# Mutational analysis of an antibody Fv against a proteasome assembly chaperone family protein

The target was a proteasome assembly chaperone family protein from Candidatus Bathyarchaeota archaeon.

Target sequence: MSLKFSEKTVTIEEKTLHGSICELENAVLAFFWVGEKPKLGGLSVTLPDRSSSQLLGDRGEMLSRMIGERIASGFDKIALVSTNLPMGFEGKPVLGLLNELLNDGKE

Starting Fv, numbered sequentially along each chain: VH: QVQLVQSGAEVKKPGASVKVSCKAFGYRFTYYHIHWVRQAPGQGLEWVGWIMPRRGKTNYAQKFQGRVTMTRDTSISTAYMELSRLRSDDTAVYYCARFNYVTESFDIWGQGTMVTVSS VL: DIQMTQSPSSVSASVGDRVTIACRASESLGSYFNWYQQRPGKAPQLLIYAISDLQSGVPSRFSGSGSGTDFTLTINSLQPEDFATYYCQQVKSDPLTFGGGTKLEIK

Modelled complex:
Amino acid sequence: MSLKFSEKTVTIEEKTLHGSICELENAVLAFFWVGEKPKLGGLSVTLPDRSSSQLLGDRGEMLSRMIGERIASGFDKIALVSTNLPMGFEGKPVLGLLNELLNDGKE
Amino acid sequence: QVQLVQSGAEVKKPGASVKVSCKAFGYRFTYYHIHWVRQAPGQGLEWVGWIMPRRGKTNYAQKFQGRVTMTRDTSISTAYMELSRLRSDDTAVYYCARFNYVTESFDIWGQGTMVTVSS
Amino acid sequence: DIQMTQSPSSVSASVGDRVTIACRASESLGSYFNWYQQRPGKAPQLLIYAISDLQSGVPSRFSGSGSGTDFTLTINSLQPEDFATYYCQQVKSDPLTFGGGTKLEIK
């Protein structure tokens, strides 16, 4: 038995944004980073009641919480979200990639 | 093709109930809330409530509390809205819509179901 | 509940005109604000989300702007297919509410 991650990438201004998501029975894990290798960044946990905590403070702190609130509300599960993004990286592409991950082939 | 397909038009008498269905295609039904919105002839859009397909949790506009029941059957990716004790001012087109949590918007709408309440 | 006041209730305009439609909320919305287009006899369709982001497939002649409680939809160079009713919507809190609509008619 193994964890199954859905993964997508998008290239923006010569930078590659990666997104990865895994649904567990009671939680959703989501990771976003720029660059070749996965990196942990600002890390948040959000409960279904939208209460959230930042576990690791770093780049994209507000974004990881915003994503977590949306995931937790939508799935009614714990959301664990990491974002490792360059300073000033726009949040909109990250949300777009999340949208693609959520709609990707579960068939 | 992501789409929502609703059941056909209904004609009801005052005091009756109506149950409208909304079948989802092309996406994971349990990933998104389904909202219901109605529109009386020549009028604007009125939010009725939502259902969370994963758990069956609901939230209804206060106006409909006690008269509306939203349910779903996840095995056939279908949401339902039942409105009871119908009266003539319930005559409207009833829409289901998917709430996209990334865009926080109704990005997919059903075609609408006309419910006519007349004596 | 958040009240949405849309003005004008109707507009007469010609193909090629520029039209603006206003929407005012009873409290600040952040980015939790959308526009929908409804053609006669059809279901509403998402036009703009998060104040200014165009939904996929929406022509660039449509734009949204605003902040706080005041929002504007602008249509540049009207086309025949743009004659429809437009609704604003808040998604900050339940109950989700719409403006009263603006009917755009051919002059």

All structures and binding outcomes were predictions drawn from modelled interfaces, not measurements.

## Trial 1. VH Asn100 and VL Asp53

VH asparagine 100 was mutated to aspartate, and VL aspartate 53 to glycine. Asn100 had hydrogen-bonded to target Asn99, while Asp53 had formed a salt bridge with target Lys92. Following these mutations, the Fv was predicted to bind far less tightly than its parent, the starting design. No reliable complex emerged, and the two effects could not be separated.

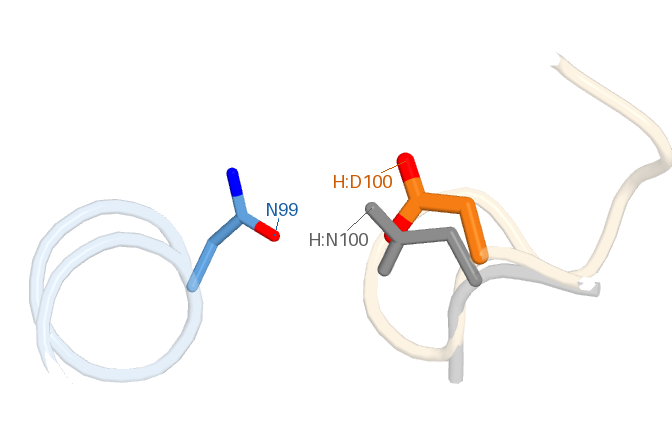
VH asparagine 100 (gray) to aspartate (orange), beside target Asn99 (blue). In every panel, a dashed line is a polar contact in that particular model; the discussion ignores those that don't recur across predictions.

## Trial 2. VH Val102

VH valine 102 was mutated to isoleucine. The valine had rested against target Leu95, Leu98 and Asn99, its backbone hydrogen-bonded to Arg70. Versus the parent, the variant was predicted to bind worse. Its placement was uncertain, perhaps because this helical surface left little room for another carbon.

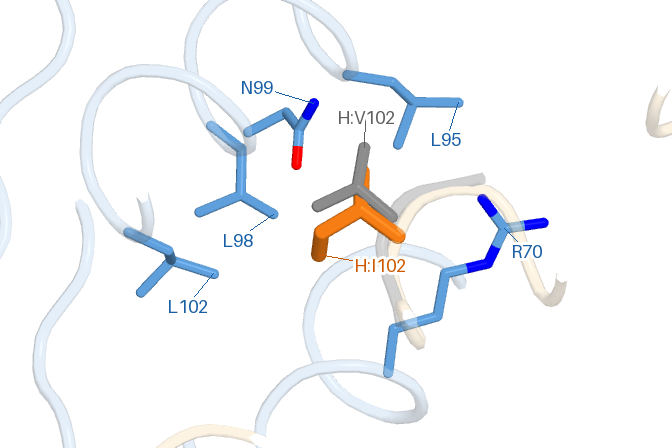
VH valine 102 to isoleucine, with target Arg70, Leu95, Leu98 and Asn99.

## Trial 3. VH Arg28

VH arginine 28, which lay against target Lys106, was mutated to valine. For this variant, the predicted strength of binding shrank sharply. No dependable structure resulted, and that single contact did not readily explain so large a loss.

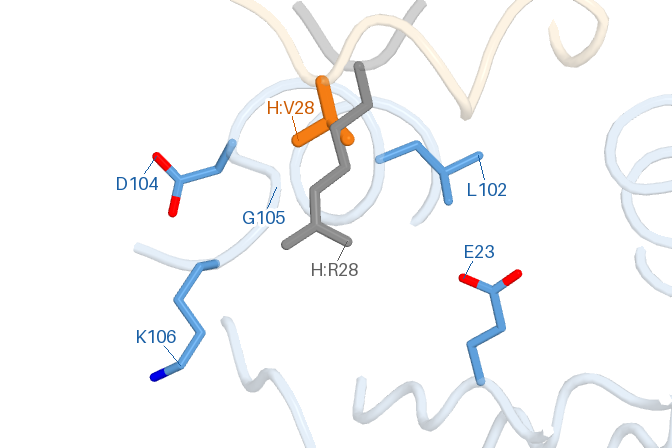
VH arginine 28 to valine, near target Asp104, Gly105 and Lys106.

## Trial 4. VH Asn100

VH asparagine 100, the hydrogen-bond partner of target Asn99, was mutated to threonine. With threonine in place, the target was predicted to be engaged far worse than by the parent. The complex was unresolved; the hydroxyl probably could not reach as far as the amide had.

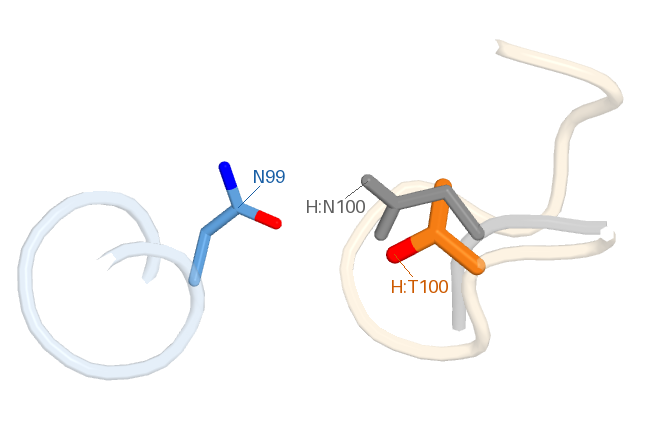
VH asparagine 100 to threonine, beside target Asn99.

## Trial 5. VH Val102

VH valine 102, seated against target Leu95, Leu98 and Asn99, was mutated to glutamine. Following this mutation, the Fv was expected to bind far less tightly. It could not be positioned reliably. Together with the isoleucine result, this suggested that the two leucines favored a partner both compact and nonpolar.

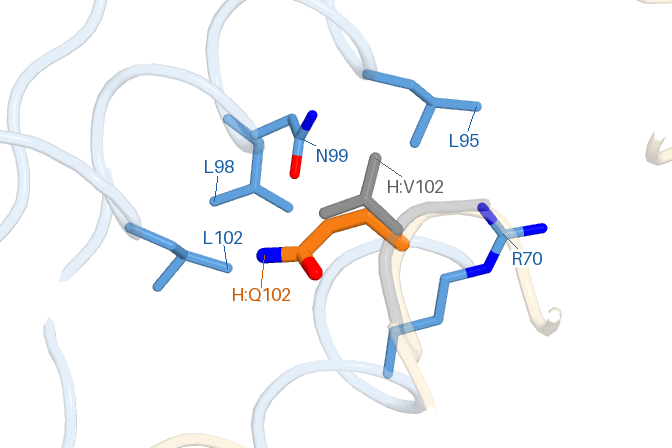
VH valine 102 to glutamine, overlaid on the parent's pose, with target Arg70, Leu95, Leu98 and Asn99.

## Trial 6. VH Arg54

VH arginine 54 was mutated to phenylalanine. On the target, the arginine had formed a salt bridge with Glu23, hydrogen-bonded to the Phe75 backbone, and touched Phe75 and the like-charged Lys77. Versus the parent, modelled binding was far worse. No trustworthy contacts were obtained, but a phenyl ring can supply neither polar interaction, which probably accounted for the loss.

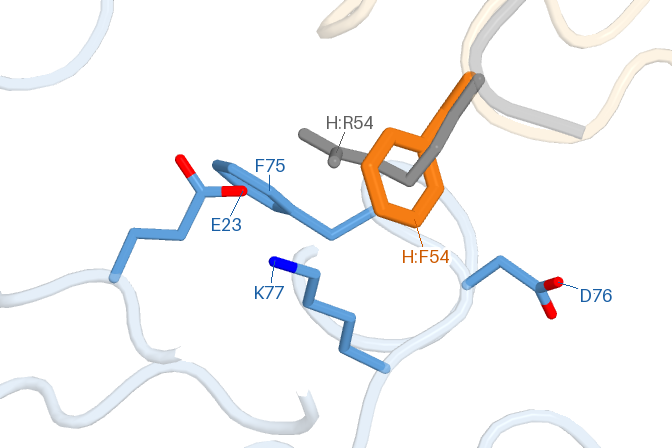
VH arginine 54 to phenylalanine, overlaid on the parent's pose, with target Glu23, Phe75 and Lys77.

## Trial 7. VH Asn100

VH asparagine 100, which hydrogen-bonded to target Asn99, was mutated to serine. The computed strength of binding fell steeply, and the binding mode was uncertain. Since unbranched serine also fared badly, the missing amide seemed a likelier explanation than crowding by threonine's branch.

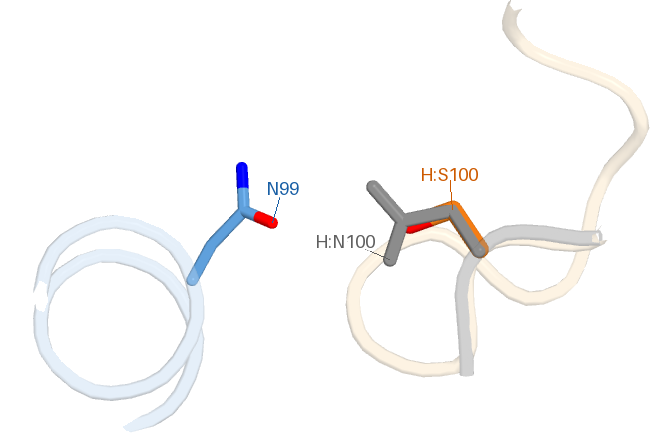
VH asparagine 100 to serine, overlaid on the parent's pose, beside target Asn99.

## Trial 8. VH Tyr101

VH tyrosine 101, in CDR-H3, was mutated to phenylalanine. The tyrosine had contacted target Arg70 and Gly74. With phenylalanine in place, predicted engagement was far better, and this variant became the parent.

The ring kept both contacts and added target Ile71, Phe75 and Leu102. Removing the hydroxyl, which is costly to bury without a partner, probably let it settle into this hydrophobic patch between helices. The gain came despite VH Arg28 now lying near the positive charge of target Lys106.

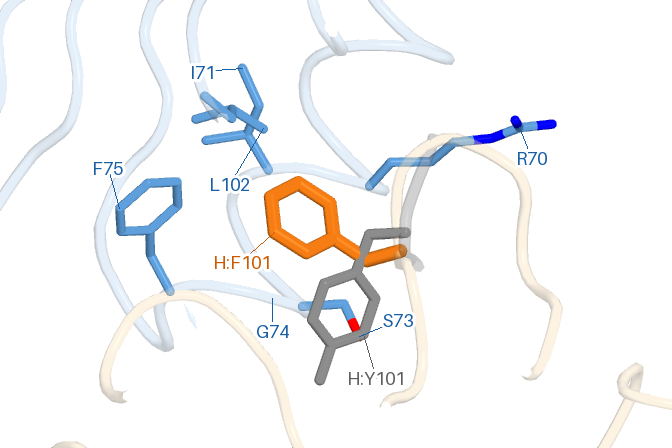
VH tyrosine 101 to phenylalanine, among target Arg70, Ile71, Gly74, Phe75 and Leu102.

## Trial 9. VH Arg54 and Phe101

VH arginine 54 was mutated to lysine, and VH phenylalanine 101 back to tyrosine. Arg54 had linked target Glu23 and the Phe75 backbone, while Phe101 had occupied the hydrophobic patch. Following both mutations, the Fv was predicted to bind far less tightly.

No reliable complex was found. The reversion presumably contributed, but the starting design had adopted a defined pose with Tyr101. This suggested that lysine's charge alone could not replace arginine's branched array of hydrogen-bond donors.

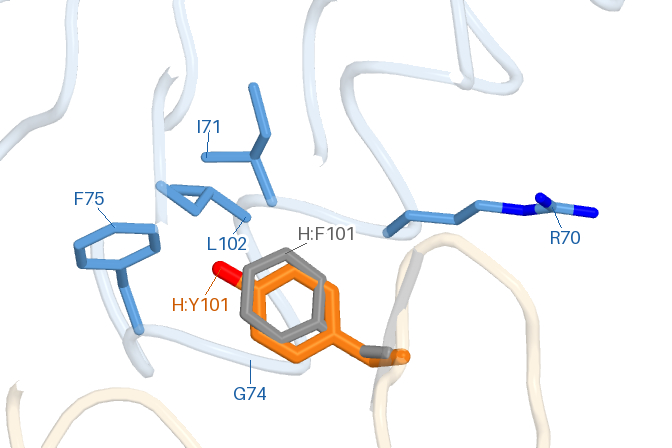
VH phenylalanine 101 to tyrosine, among target Arg70, Ile71, Gly74, Phe75 and Leu102.

## Trial 10. VH His33 and Arg55

VH histidine 33 and VH arginine 55 were both mutated to asparagine. His33 had hydrogen-bonded to the backbone of target Gly74. Arg55 had lain against target Asp76, forming a salt bridge and a hydrogen bond to its backbone. Versus the parent, the double mutant was predicted to bind better, and it became the new parent.

Asn33 made no steady target contact, whereas Asn55 hydrogen-bonded to Asp76. VH Arg28 now touched target Gly105 and no longer approached the charge of Lys106. Relief of that repulsion, or the lower cost of ordering a short side chain at 55, may have helped, but neither mutation could be credited alone.

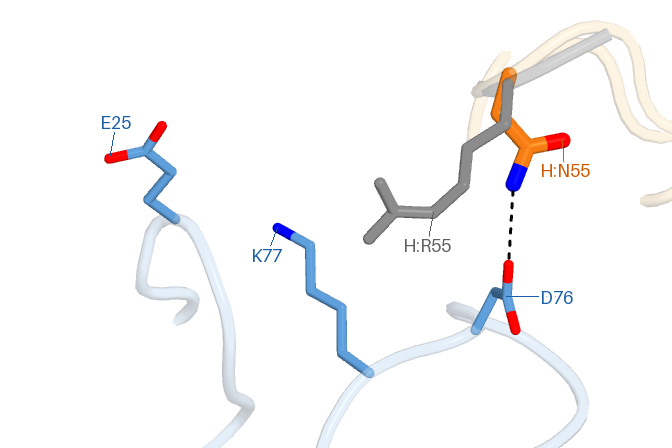
VH arginine 55 to asparagine, with target Glu25, Asp76 and Lys77.

## Trial 11. VH Asn55 and Phe101

VH asparagine 55, bonded to target Asp76, was returned to arginine, and VH phenylalanine 101, in the hydrophobic patch, was mutated to asparagine. For this variant, the predicted strength of binding shrank.

Arg55 recovered its earlier contacts, and VH Arg98 gained a hydrogen bond to target Asn103. Asn101 bonded to the target's Arg70 backbone and touched Gly74, but lost Ile71, Phe75 and Leu102. The added polar bonds apparently did not repay the lost packing, although the mutations' effects were confounded.

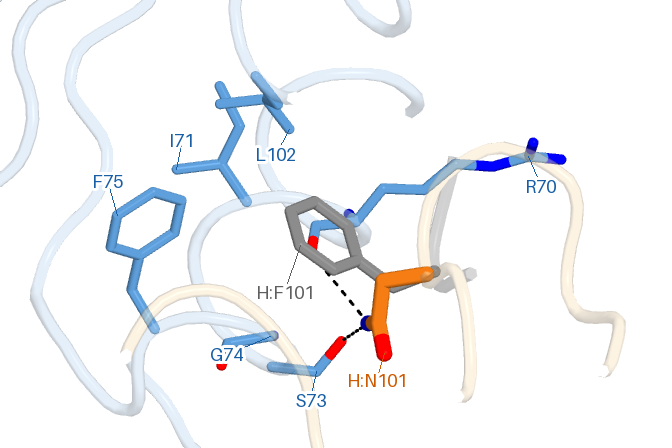
VH phenylalanine 101 to asparagine, among target Arg70, Ile71, Gly74, Phe75 and Leu102.

## Trial 12. VH Gly26

VH glycine 26, which had no stable target contact, was mutated to serine. With serine in place, the target was predicted to be engaged about as well as by the parent, which was retained. Ser26 only grazed target Lys106 and Glu107, probably too lightly to matter.

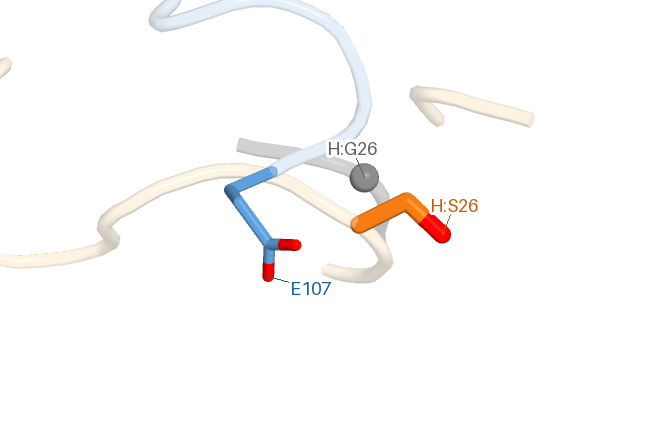
VH glycine 26 to serine, near target Glu107.

## Trial 13. VH Tyr31

VH tyrosine 31, which leaned on target Phe75 and Leu102, was mutated to methionine. Following this mutation, the Fv was expected to bind less tightly. Methionine reached the same residues, and VH Val102 gained contact with target Leu102, so the contacts did not explain the loss. A rigid ring may have suited this surface better than a flexible chain.

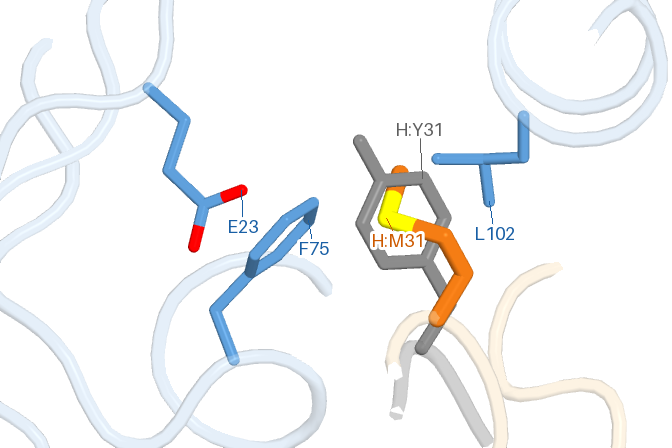
VH tyrosine 31 to methionine, with target Glu23, Phe75 and Leu102.

## Trial 14. VH Tyr27

VH tyrosine 27, which merely brushed target Glu107, was mutated to serine. Versus the parent, computed binding was worse. The marginal contact persisted, and hydrogen bonds appeared from VH Tyr32 to the target's Leu102 backbone and from VH Arg98 to target Asn103. These changes did not account for the decline; the large ring possibly supported the shape of CDR-H1.

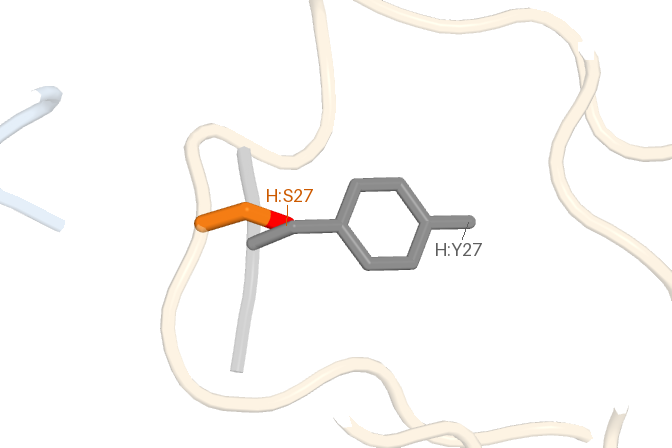
VH tyrosine 27 to serine, with no target residue near enough to be drawn.

## Trial 15. VH Arg54

VH arginine 54, still bonded to target Glu23 and the Phe75 backbone, was mutated to valine. For this variant, the predicted strength of binding dropped greatly, and no credible arrangement emerged. As with phenylalanine and lysine, the likely cause was loss of the guanidinium group that served both partners.

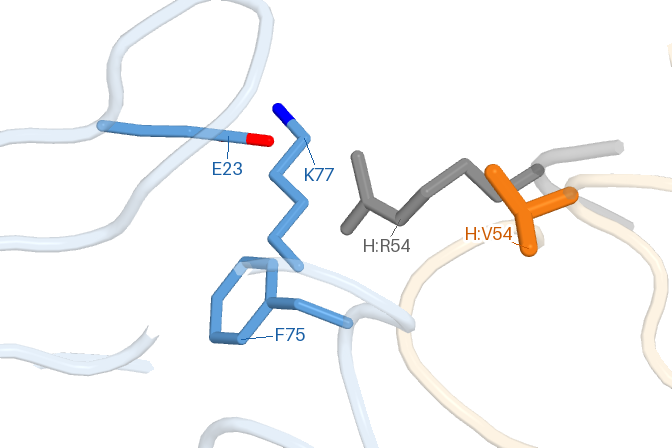
VH arginine 54 to valine, with target Glu23, Phe75 and Lys77.

## Trial 16. VH Tyr32

VH tyrosine 32 was mutated to phenylalanine. It had hydrogen-bonded to target Asn103 in the starting design, but in the parent it only skimmed Asn99, Leu102 and Asn103. With phenylalanine in place, predicted engagement was better, and the mutation was kept.

Phe32 nestled against target Leu102 and Asn103, suggesting that shedding an underused hydroxyl allowed closer packing. VH Arg98 also hydrogen-bonded to Asn103, although that bond had appeared in less favored variants too.

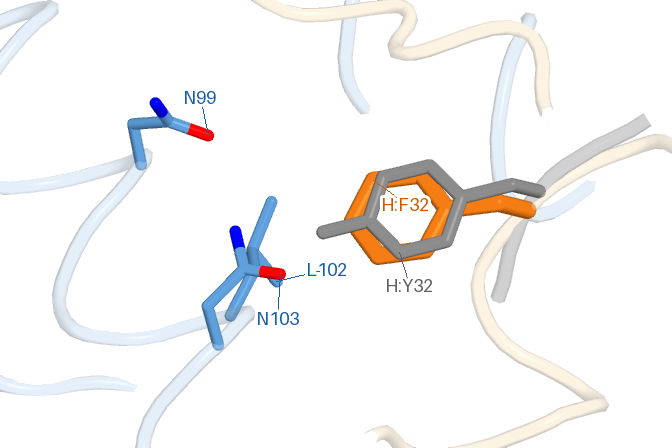
VH tyrosine 32 to phenylalanine, with target Asn99, Leu102 and Asn103.

## The final design and the target's preferences

The best design came from trial 16 and was predicted to bind far better than the start. It carried four VH mutations: tyrosine 32 to phenylalanine, histidine 33 to asparagine, arginine 55 to asparagine and tyrosine 101 to phenylalanine.

Final sequence: VH: QVQLVQSGAEVKKPGASVKVSCKAFGYRFTYFNIHWVRQAPGQGLEWVGWIMPRNGKTNYAQKFQGRVTMTRDTSISTAYMELSRLRSDDTAVYYCARFNFVTESFDIWGQGTMVTVSS VL: DIQMTQSPSSVSASVGDRVTIACRASESLGSYFNWYQQRPGKAPQLLIYAISDLQSGVPSRFSGSGSGTDFTLTINSLQPEDFATYYCQQVKSDPLTFGGGTKLEIK

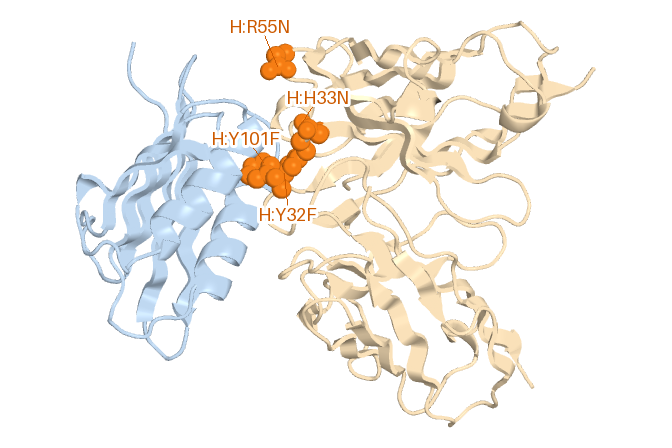
The final complex, with the target in pale blue, the Fv in pale orange and the mutated side chains as orange spheres.

The predictions favored a hydrophobic center supplied by VH: phenylalanine at 101 against target Ile71, Phe75 and Leu102, compact valine at 102 against Leu95 and Leu98, and the rings of VH Tyr31 and Phe32 alongside. Around it they favored specific polar pairs, chiefly VH Arg54 with target Glu23 and the Phe75 backbone, and VH Asn100 with target Asn99. Asparagines at VH 33 and 55 were favored as a pair, while the salt bridge from VL Asp53 to target Lys92 was retained but never tested alone.

The predictions disfavored polar groups at VH 101, larger side chains at 102, short hydroxyl-bearing residues at 100, methionine at 31 and every replacement tried at 54. They also favored keeping VH Tyr27 and Arg28, which mattered more than their sparse contacts suggested.